# Side-chain replacements in a minibinder against a bacterial DUF4019 domain-containing protein

Target, the DUF4019 domain-containing protein: MKTILTFVAAAFLYSATPSFGADQQTEIIKQAQTAAVAWMALTDAGKYGESWERAGTFFKTGISKNTWETGIRSLRAPLGGVKTRELKSTEYATTLPGAPDGEYVVIRYETQFENKKSAVETITPMREKDGSWKVSGYFIR

Starting binder: MSERERRKAENRRLYNKAFKRLEEVTKMLIEGGGRMSKEEVMELMDELGELFEKFFVYFMRSQ

Predicted starting complex, target first:
């Protein structure tokens, strides 16, 4: 009796493992990170207007192209080129405090620039209505 | 009105303030960067980085 119950309980635990949900979330995060990397390549190349054009709906509604270009150039150009960029953290969320419901991945990188040895880039892809991931926010500390 | 609408309106006010300051800091860096000390430029660049963070957060919360 107890041996049969132990076997059945182990089978239930195995078939209901959290790794199934973690695998789905890992795939989502990879898709979002791919979009973030492609977008950051534009800012790394000084293509700030194009980075606005490729950004998501909330990004474009929240900041004009001209304000973005002038502000981000003032922040990024003095830093020089990227020497290293290492993933620090990722977080998938369907709710953020006070923000509209949706699918977000908050991604942080530890980045060394030519003229700044230690920075943290925060980039937040959001899933668009068409299913694509596009950047909804970017800032450097 | 509702608490949610009040919080959205509060975040819109904060967004407008951050947006205005972001434009001011950017203008100072573009027009005065060569005449400022290294310390003044670094302080404005630090503020600009913080303003981008605040700006995006307040905007999202105002929606």

All structures and binding effects described here were predicted by computation, and none was measured in an experiment.

## Trial 1

With serine in place of Leu48 and methionine in place of Phe56 in the binder, the modelled interface deteriorated sharply. Ser48 scarcely reached target Ser74 and Leu75, which leucine had covered. Met56 gained target Ile63 but lost the aromatic Trp68 and Tyr138. Reduced hydrophobic packing was a plausible cause, and the starting design was kept.

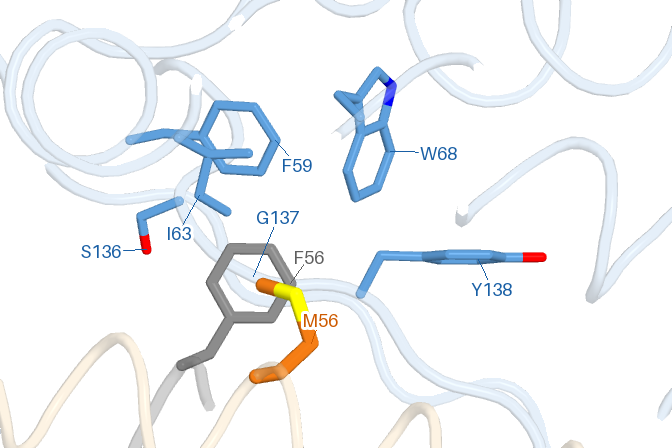
Methionine (new, orange) in place of Phe56 (old, gray), near target Phe59, Trp68 and Tyr138 (blue). The close-ups each come from a single predicted structure, whose polar contacts are dashed; the text goes by what most predictions agree on, which may be fewer bonds.

## Trial 2

Leucine in place of Phe52 and tyrosine in place of Met60 were computed to be highly unfavorable together. Phe52 had rested against target Trp68, Gly71, Ile72 and Leu75, and Met60 against target Phe58, Ala99 and Tyr104. These largely nonpolar patches may be selective about shape, but the variant could not be placed reliably.

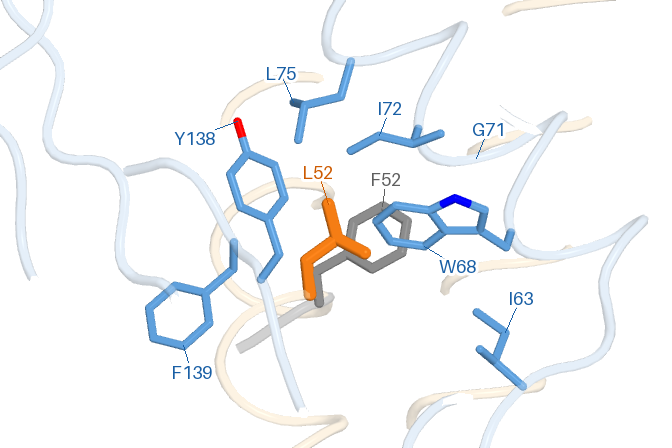
Leucine in place of Phe52, overlaid on the earlier pose, near target Trp68, Ile72 and Leu75.

## Trial 3

Methionine in place of both Phe19 and Phe56 improved the modelled interface, giving a new best design so far. Binder position 19 moved from target Thr67 to Ile63, a suitable nonpolar partner, while binder Glu23 settled against Thr67. Met56 retained only target Phe59, so the gain may have arisen around position 19. Its presence here also suggested that Ser48 was the main liability in trial 1.

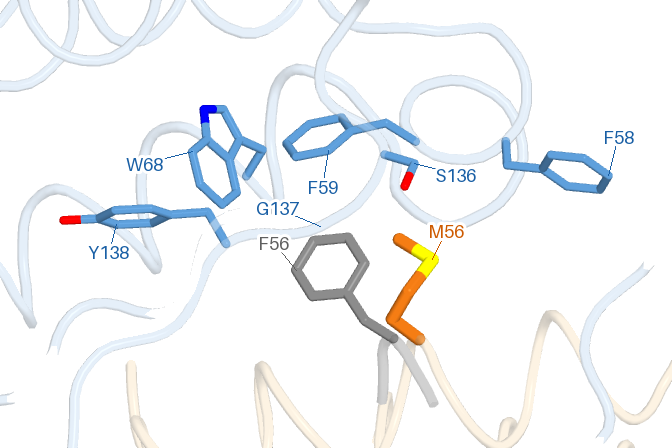
Methionine in place of Phe56, beside target Phe59, Trp68 and Tyr138.

## Trial 4

The predicted effect of valine in place of both Glu23 and Gln63 was strongly negative. Valine could not reproduce the hydrogen bond from Glu23 to target Thr67. Although Val63 lay closer against target Phe58, the binder shifted and its Met19 lost target Ile63.

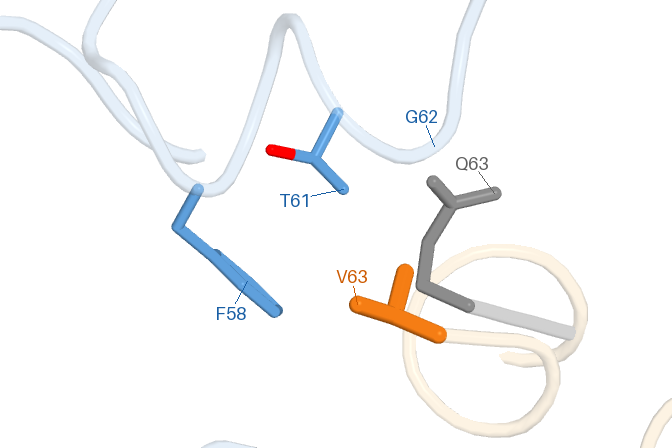
Valine in place of Gln63 near target Phe58, with the old binder overlaid on the new pose.

## Trial 5

Threonine in place of Met19, with histidine in place of Leu48, was predicted to be very damaging. The old side chains had touched target Ile63 and Leu75, respectively. More polar residues may have suited these aliphatic partners poorly, though no dependable pose emerged to show it.

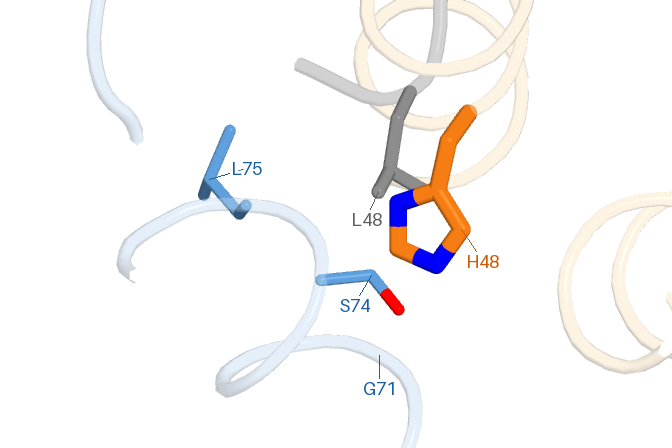
Histidine in place of Leu48, by target Gly71, Ser74 and Leu75.

## Trial 6

A variant with arginine in place of both Met19 and Thr26 was far inferior by the score. Its position on the target was uncertain. Met19 had met target Ile63, and Thr26 had fitted against target Thr70 and Gly71, where long, charged side chains were probably hard to accommodate.

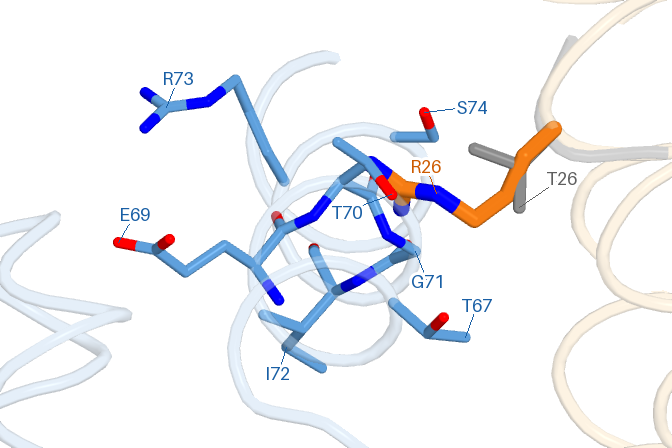
Arginine in place of Thr26, overlaid on the earlier pose, near target Thr70, Gly71 and Ser74.

## Trial 7

Lysine in place of Tyr15 and valine in place of Phe55 were predicted to be tolerated, with little net change, and were not carried forward. Lys15 preserved the hydrogen bond to the backbone of target Gly62. Val55 lost target Ile63, but binder Phe52 took up that contact, perhaps compensating.

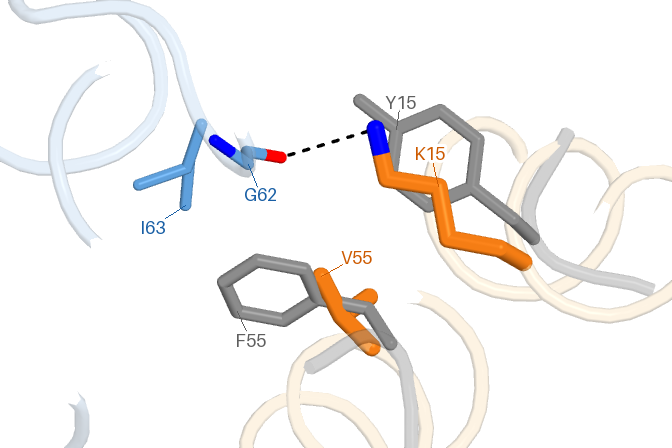
Lysine in place of Tyr15 and valine in place of Phe55, beside target Gly62 and Ile63.

## Trial 8

Aspartate in place of Phe59 and lysine in place of Gln63 made the modelled interface deteriorate greatly. The binder's phenylalanine had covered target Phe58, Thr61 and Gly62. In a shifted pose, Asp59 lay against target Thr67 and Lys63 made only glancing contacts. Exchanging a ring for a charge probably cost more than a new salt bridge from binder Asp46 to target Lys116 returned.

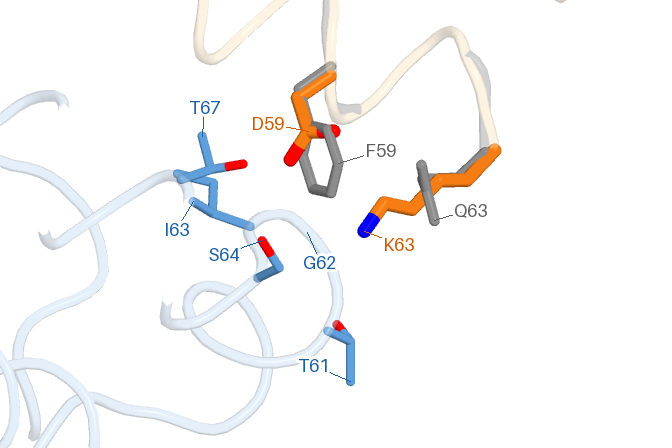
Aspartate in place of Phe59 and lysine in place of Gln63 near target Gly62 and Thr67, with the old binder overlaid on the new pose.

## Trial 9

Tyrosine in place of Met19, paired with methionine in place of Phe59, was computed to be strongly unfavorable. Tyr19 kept target Ile63, reached Thr67 and hydrogen-bonded to the Ser64 backbone. Met59, however, lost target Thr61, and binder Tyr15 and Glu23 also lost packing. A flexible chain may have substituted poorly for the flat ring.

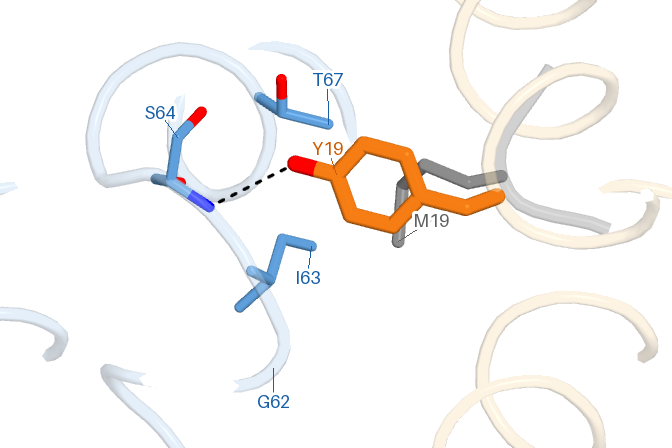
Tyrosine in place of Met19, near target Ile63, Ser64 and Thr67.

## Trial 10

With aspartate in place of Leu29 and methionine in place of Gly49, the predicted effect was severely negative. Leu29 had only grazed target Ser74, and Gly49 target Leu75, Phe139 and Ile140. Methionine might have crowded the space glycine left open, but without a reliable pose the contacts could not settle the cause.

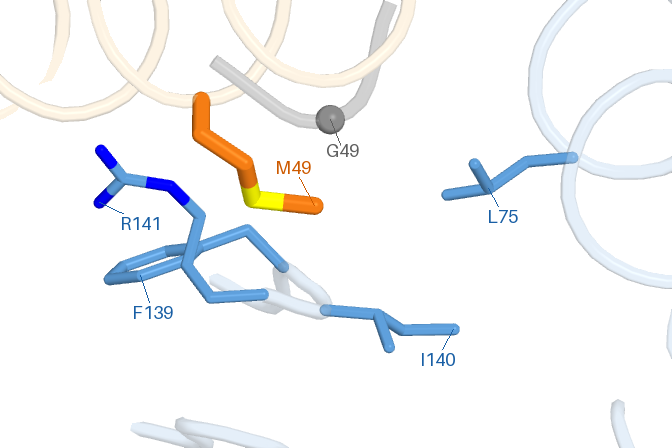
Methionine in place of Gly49, overlaid on the earlier pose, near target Leu75, Phe139 and Ile140.

## Trial 11

Glycine in place of Thr26 and proline in place of Glu53 were predicted to be highly damaging as a pair. Thr26 had contacted target Thr70 and Gly71, while Glu53 had lain against target Phe139 and formed a salt bridge with Arg141. No trustworthy pose remained. Glycine and proline both tend to destabilize helices, so the binder's fold may also have suffered.

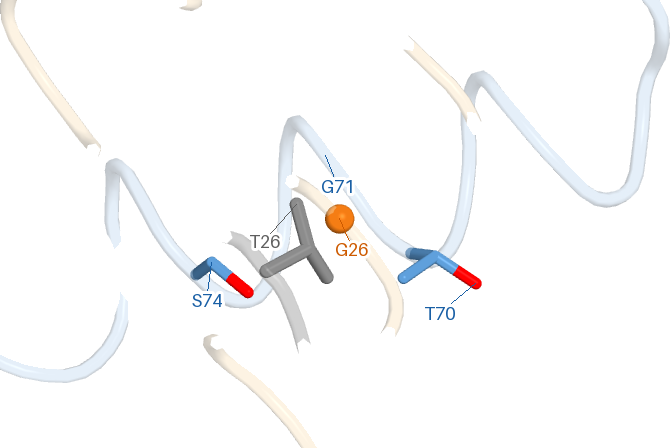
Glycine in place of Thr26, facing target Thr70, Gly71 and Ser74.

## Trial 12

Asparagine in place of Tyr15 and valine in place of Met19 gave a design much inferior by the score. The hydrogen bond to target Gly62 and the packing against target Ile63 both disappeared. The shorter side chains apparently could not span the gap to this loop.

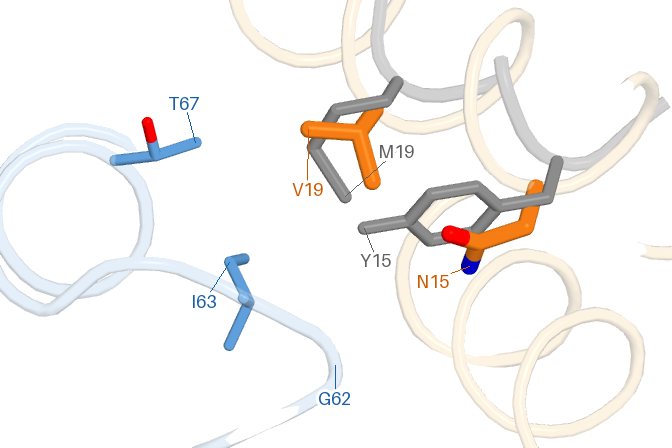
Asparagine in place of Tyr15 and valine in place of Met19, near target Gly62, Ile63 and Thr67.

## Trial 13

Given tryptophan in place of Phe55 and asparagine in place of Arg61, the modelled interface deteriorated substantially. Asn61 still touched target Gly98, but Trp55 left target Ile63 for Thr67, Trp68 and Gly71. The binder shifted, perhaps to fit the larger ring, separating its Met19 from target Ile63 and breaking its Glu23 hydrogen bond.

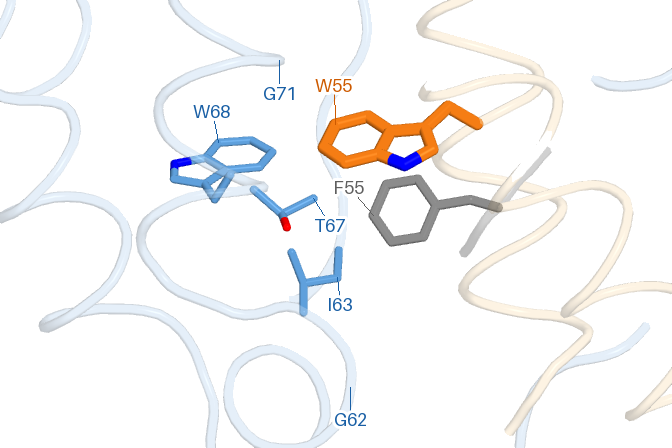
Tryptophan in place of Phe55, near target Ile63, Thr67 and Trp68.

## Trial 14

Tyrosine in place of Met19 and isoleucine in place of Phe55 were predicted to be advantageous, and both entered the best design so far. Tyr19 kept methionine's contact with target Ile63 and added hydrogen bonds to Ser64 and Thr67, its ring and hydroxyl suiting this mixed surface. Ile55 yielded target Ile63 to binder Phe52. The result pointed to Met59 as the likelier problem in trial 9.

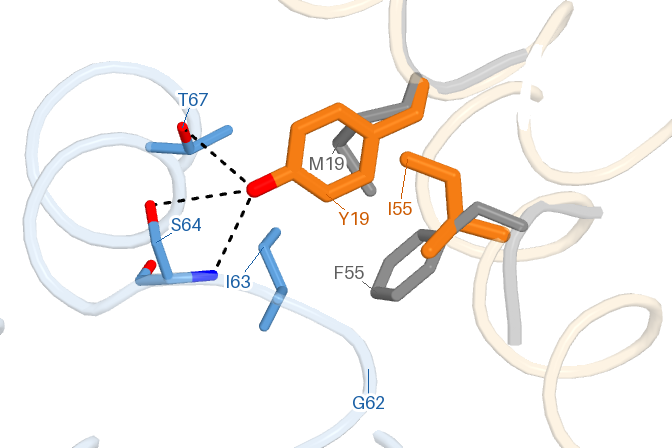
Tyrosine in place of Met19 and isoleucine in place of Phe55, by target Ile63, Ser64 and Thr67.

## Trial 15

Together, leucine in place of Tyr15 and asparagine in place of Ile30 were computed to be very unfavorable. Leu15 let go of target Gly62, and binder Tyr19 turned from target Ile63 and Ser64 to the Gly62 backbone. Binder position 30 stayed marginal to the interface, so the disturbance of Tyr19 offered the more evident explanation.

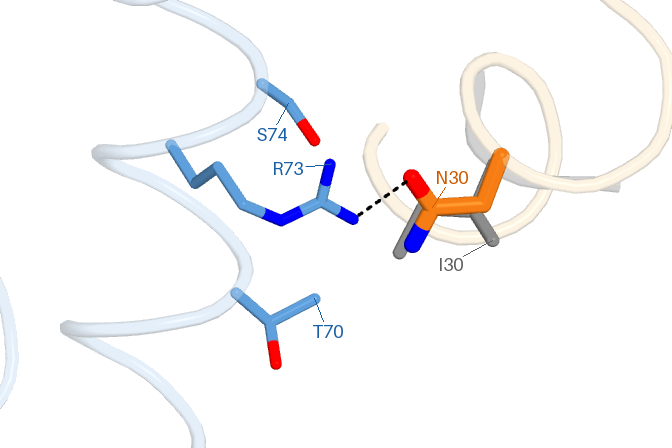
Asparagine in place of Ile30, near target Thr70, Arg73 and Ser74.

## Trial 16

Valine in place of Met45 and phenylalanine in place of Met56 had a positive predicted effect, and both were kept. Val45 added target Leu79 to Leu75 and Pro78. The restored Phe56 held target Phe59 and Gly137 while adding Ile63, Trp68 and Tyr138, and binder Asp46 formed a salt bridge with target Lys116. Fuller hydrophobic packing probably helped, though neither replacement was tested alone.

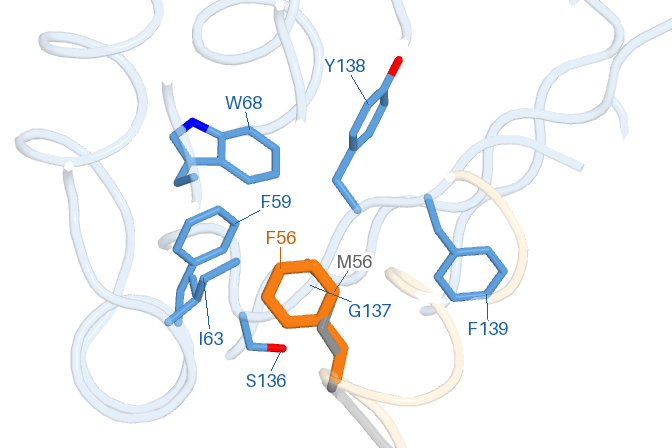
Phenylalanine in place of Met56, among target Phe59, Ile63, Trp68 and Tyr138.

## Trial 17

Glutamate in place of Tyr15 and threonine in place of Glu23 left the design about level by the score with the best design so far, which was retained. Hydrogen bonds to target Gly62 and Thr67 were lost, and binder Phe56 traded target Phe59, Ile63 and Trp68 for Thr124 and Ser136. The contacts did not explain why this cost so little.

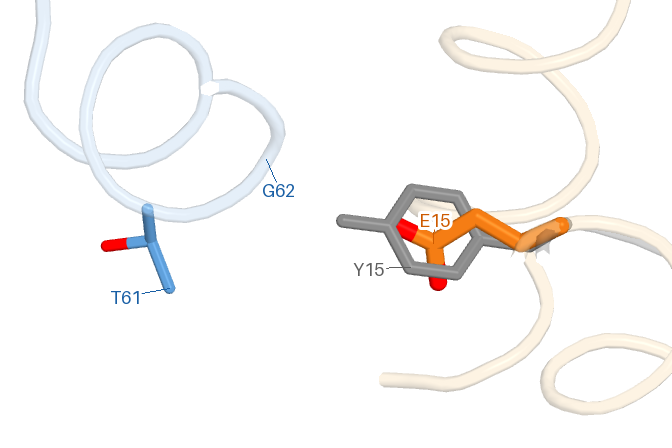
Glutamate in place of Tyr15, beside target Thr61 and Gly62.

## The final design and what the target wants

The best design overall came from trial 16: MSERERRKAENRRLYNKAYKRLEEVTKMLIEGGGRMSKEEVMELVDELGELFEKIFVYFMRSQ

It differed from the start by Tyr19, Val45 and Ile55, was far superior by the score, and had a confidently predicted interface.

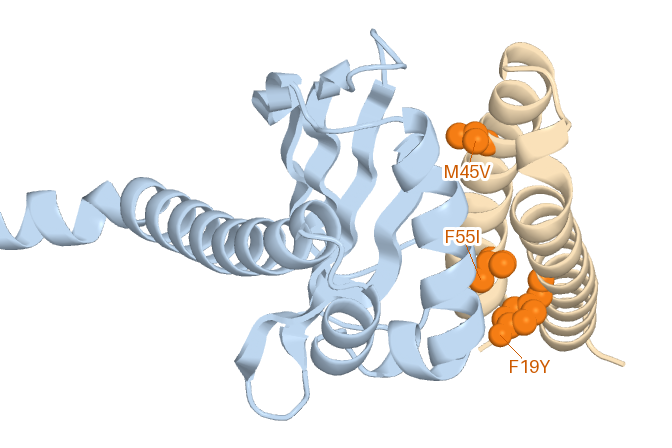
The final complex, with the target pale blue, the binder pale orange and side chains differing from the start as orange spheres.

The predictions favored a hydrophobic core on the binder's second helix: Phe52 and Phe56 around target Ile63 and Trp68, Val45 and Leu48 by target Leu75, and Phe59 and Met60 against target Phe58. On the first helix, they favored tyrosine at 19 to combine packing with hydrogen bonds, and compact threonine at 26. Acidic binder residues at 46, 50 and 53 complemented target Lys116 and Arg141. Binder position 55 accepted smaller branched side chains, and position 15 tolerated lysine or glutamate.

Because replacements came in pairs, individual liabilities remained inferences. The predictions disfavored designs with polar residues at binder position 48, no ring at 52 or 59, added bulk at 49 or 55, arginines at 19 and 26, or new helix-breaking residues along the interface.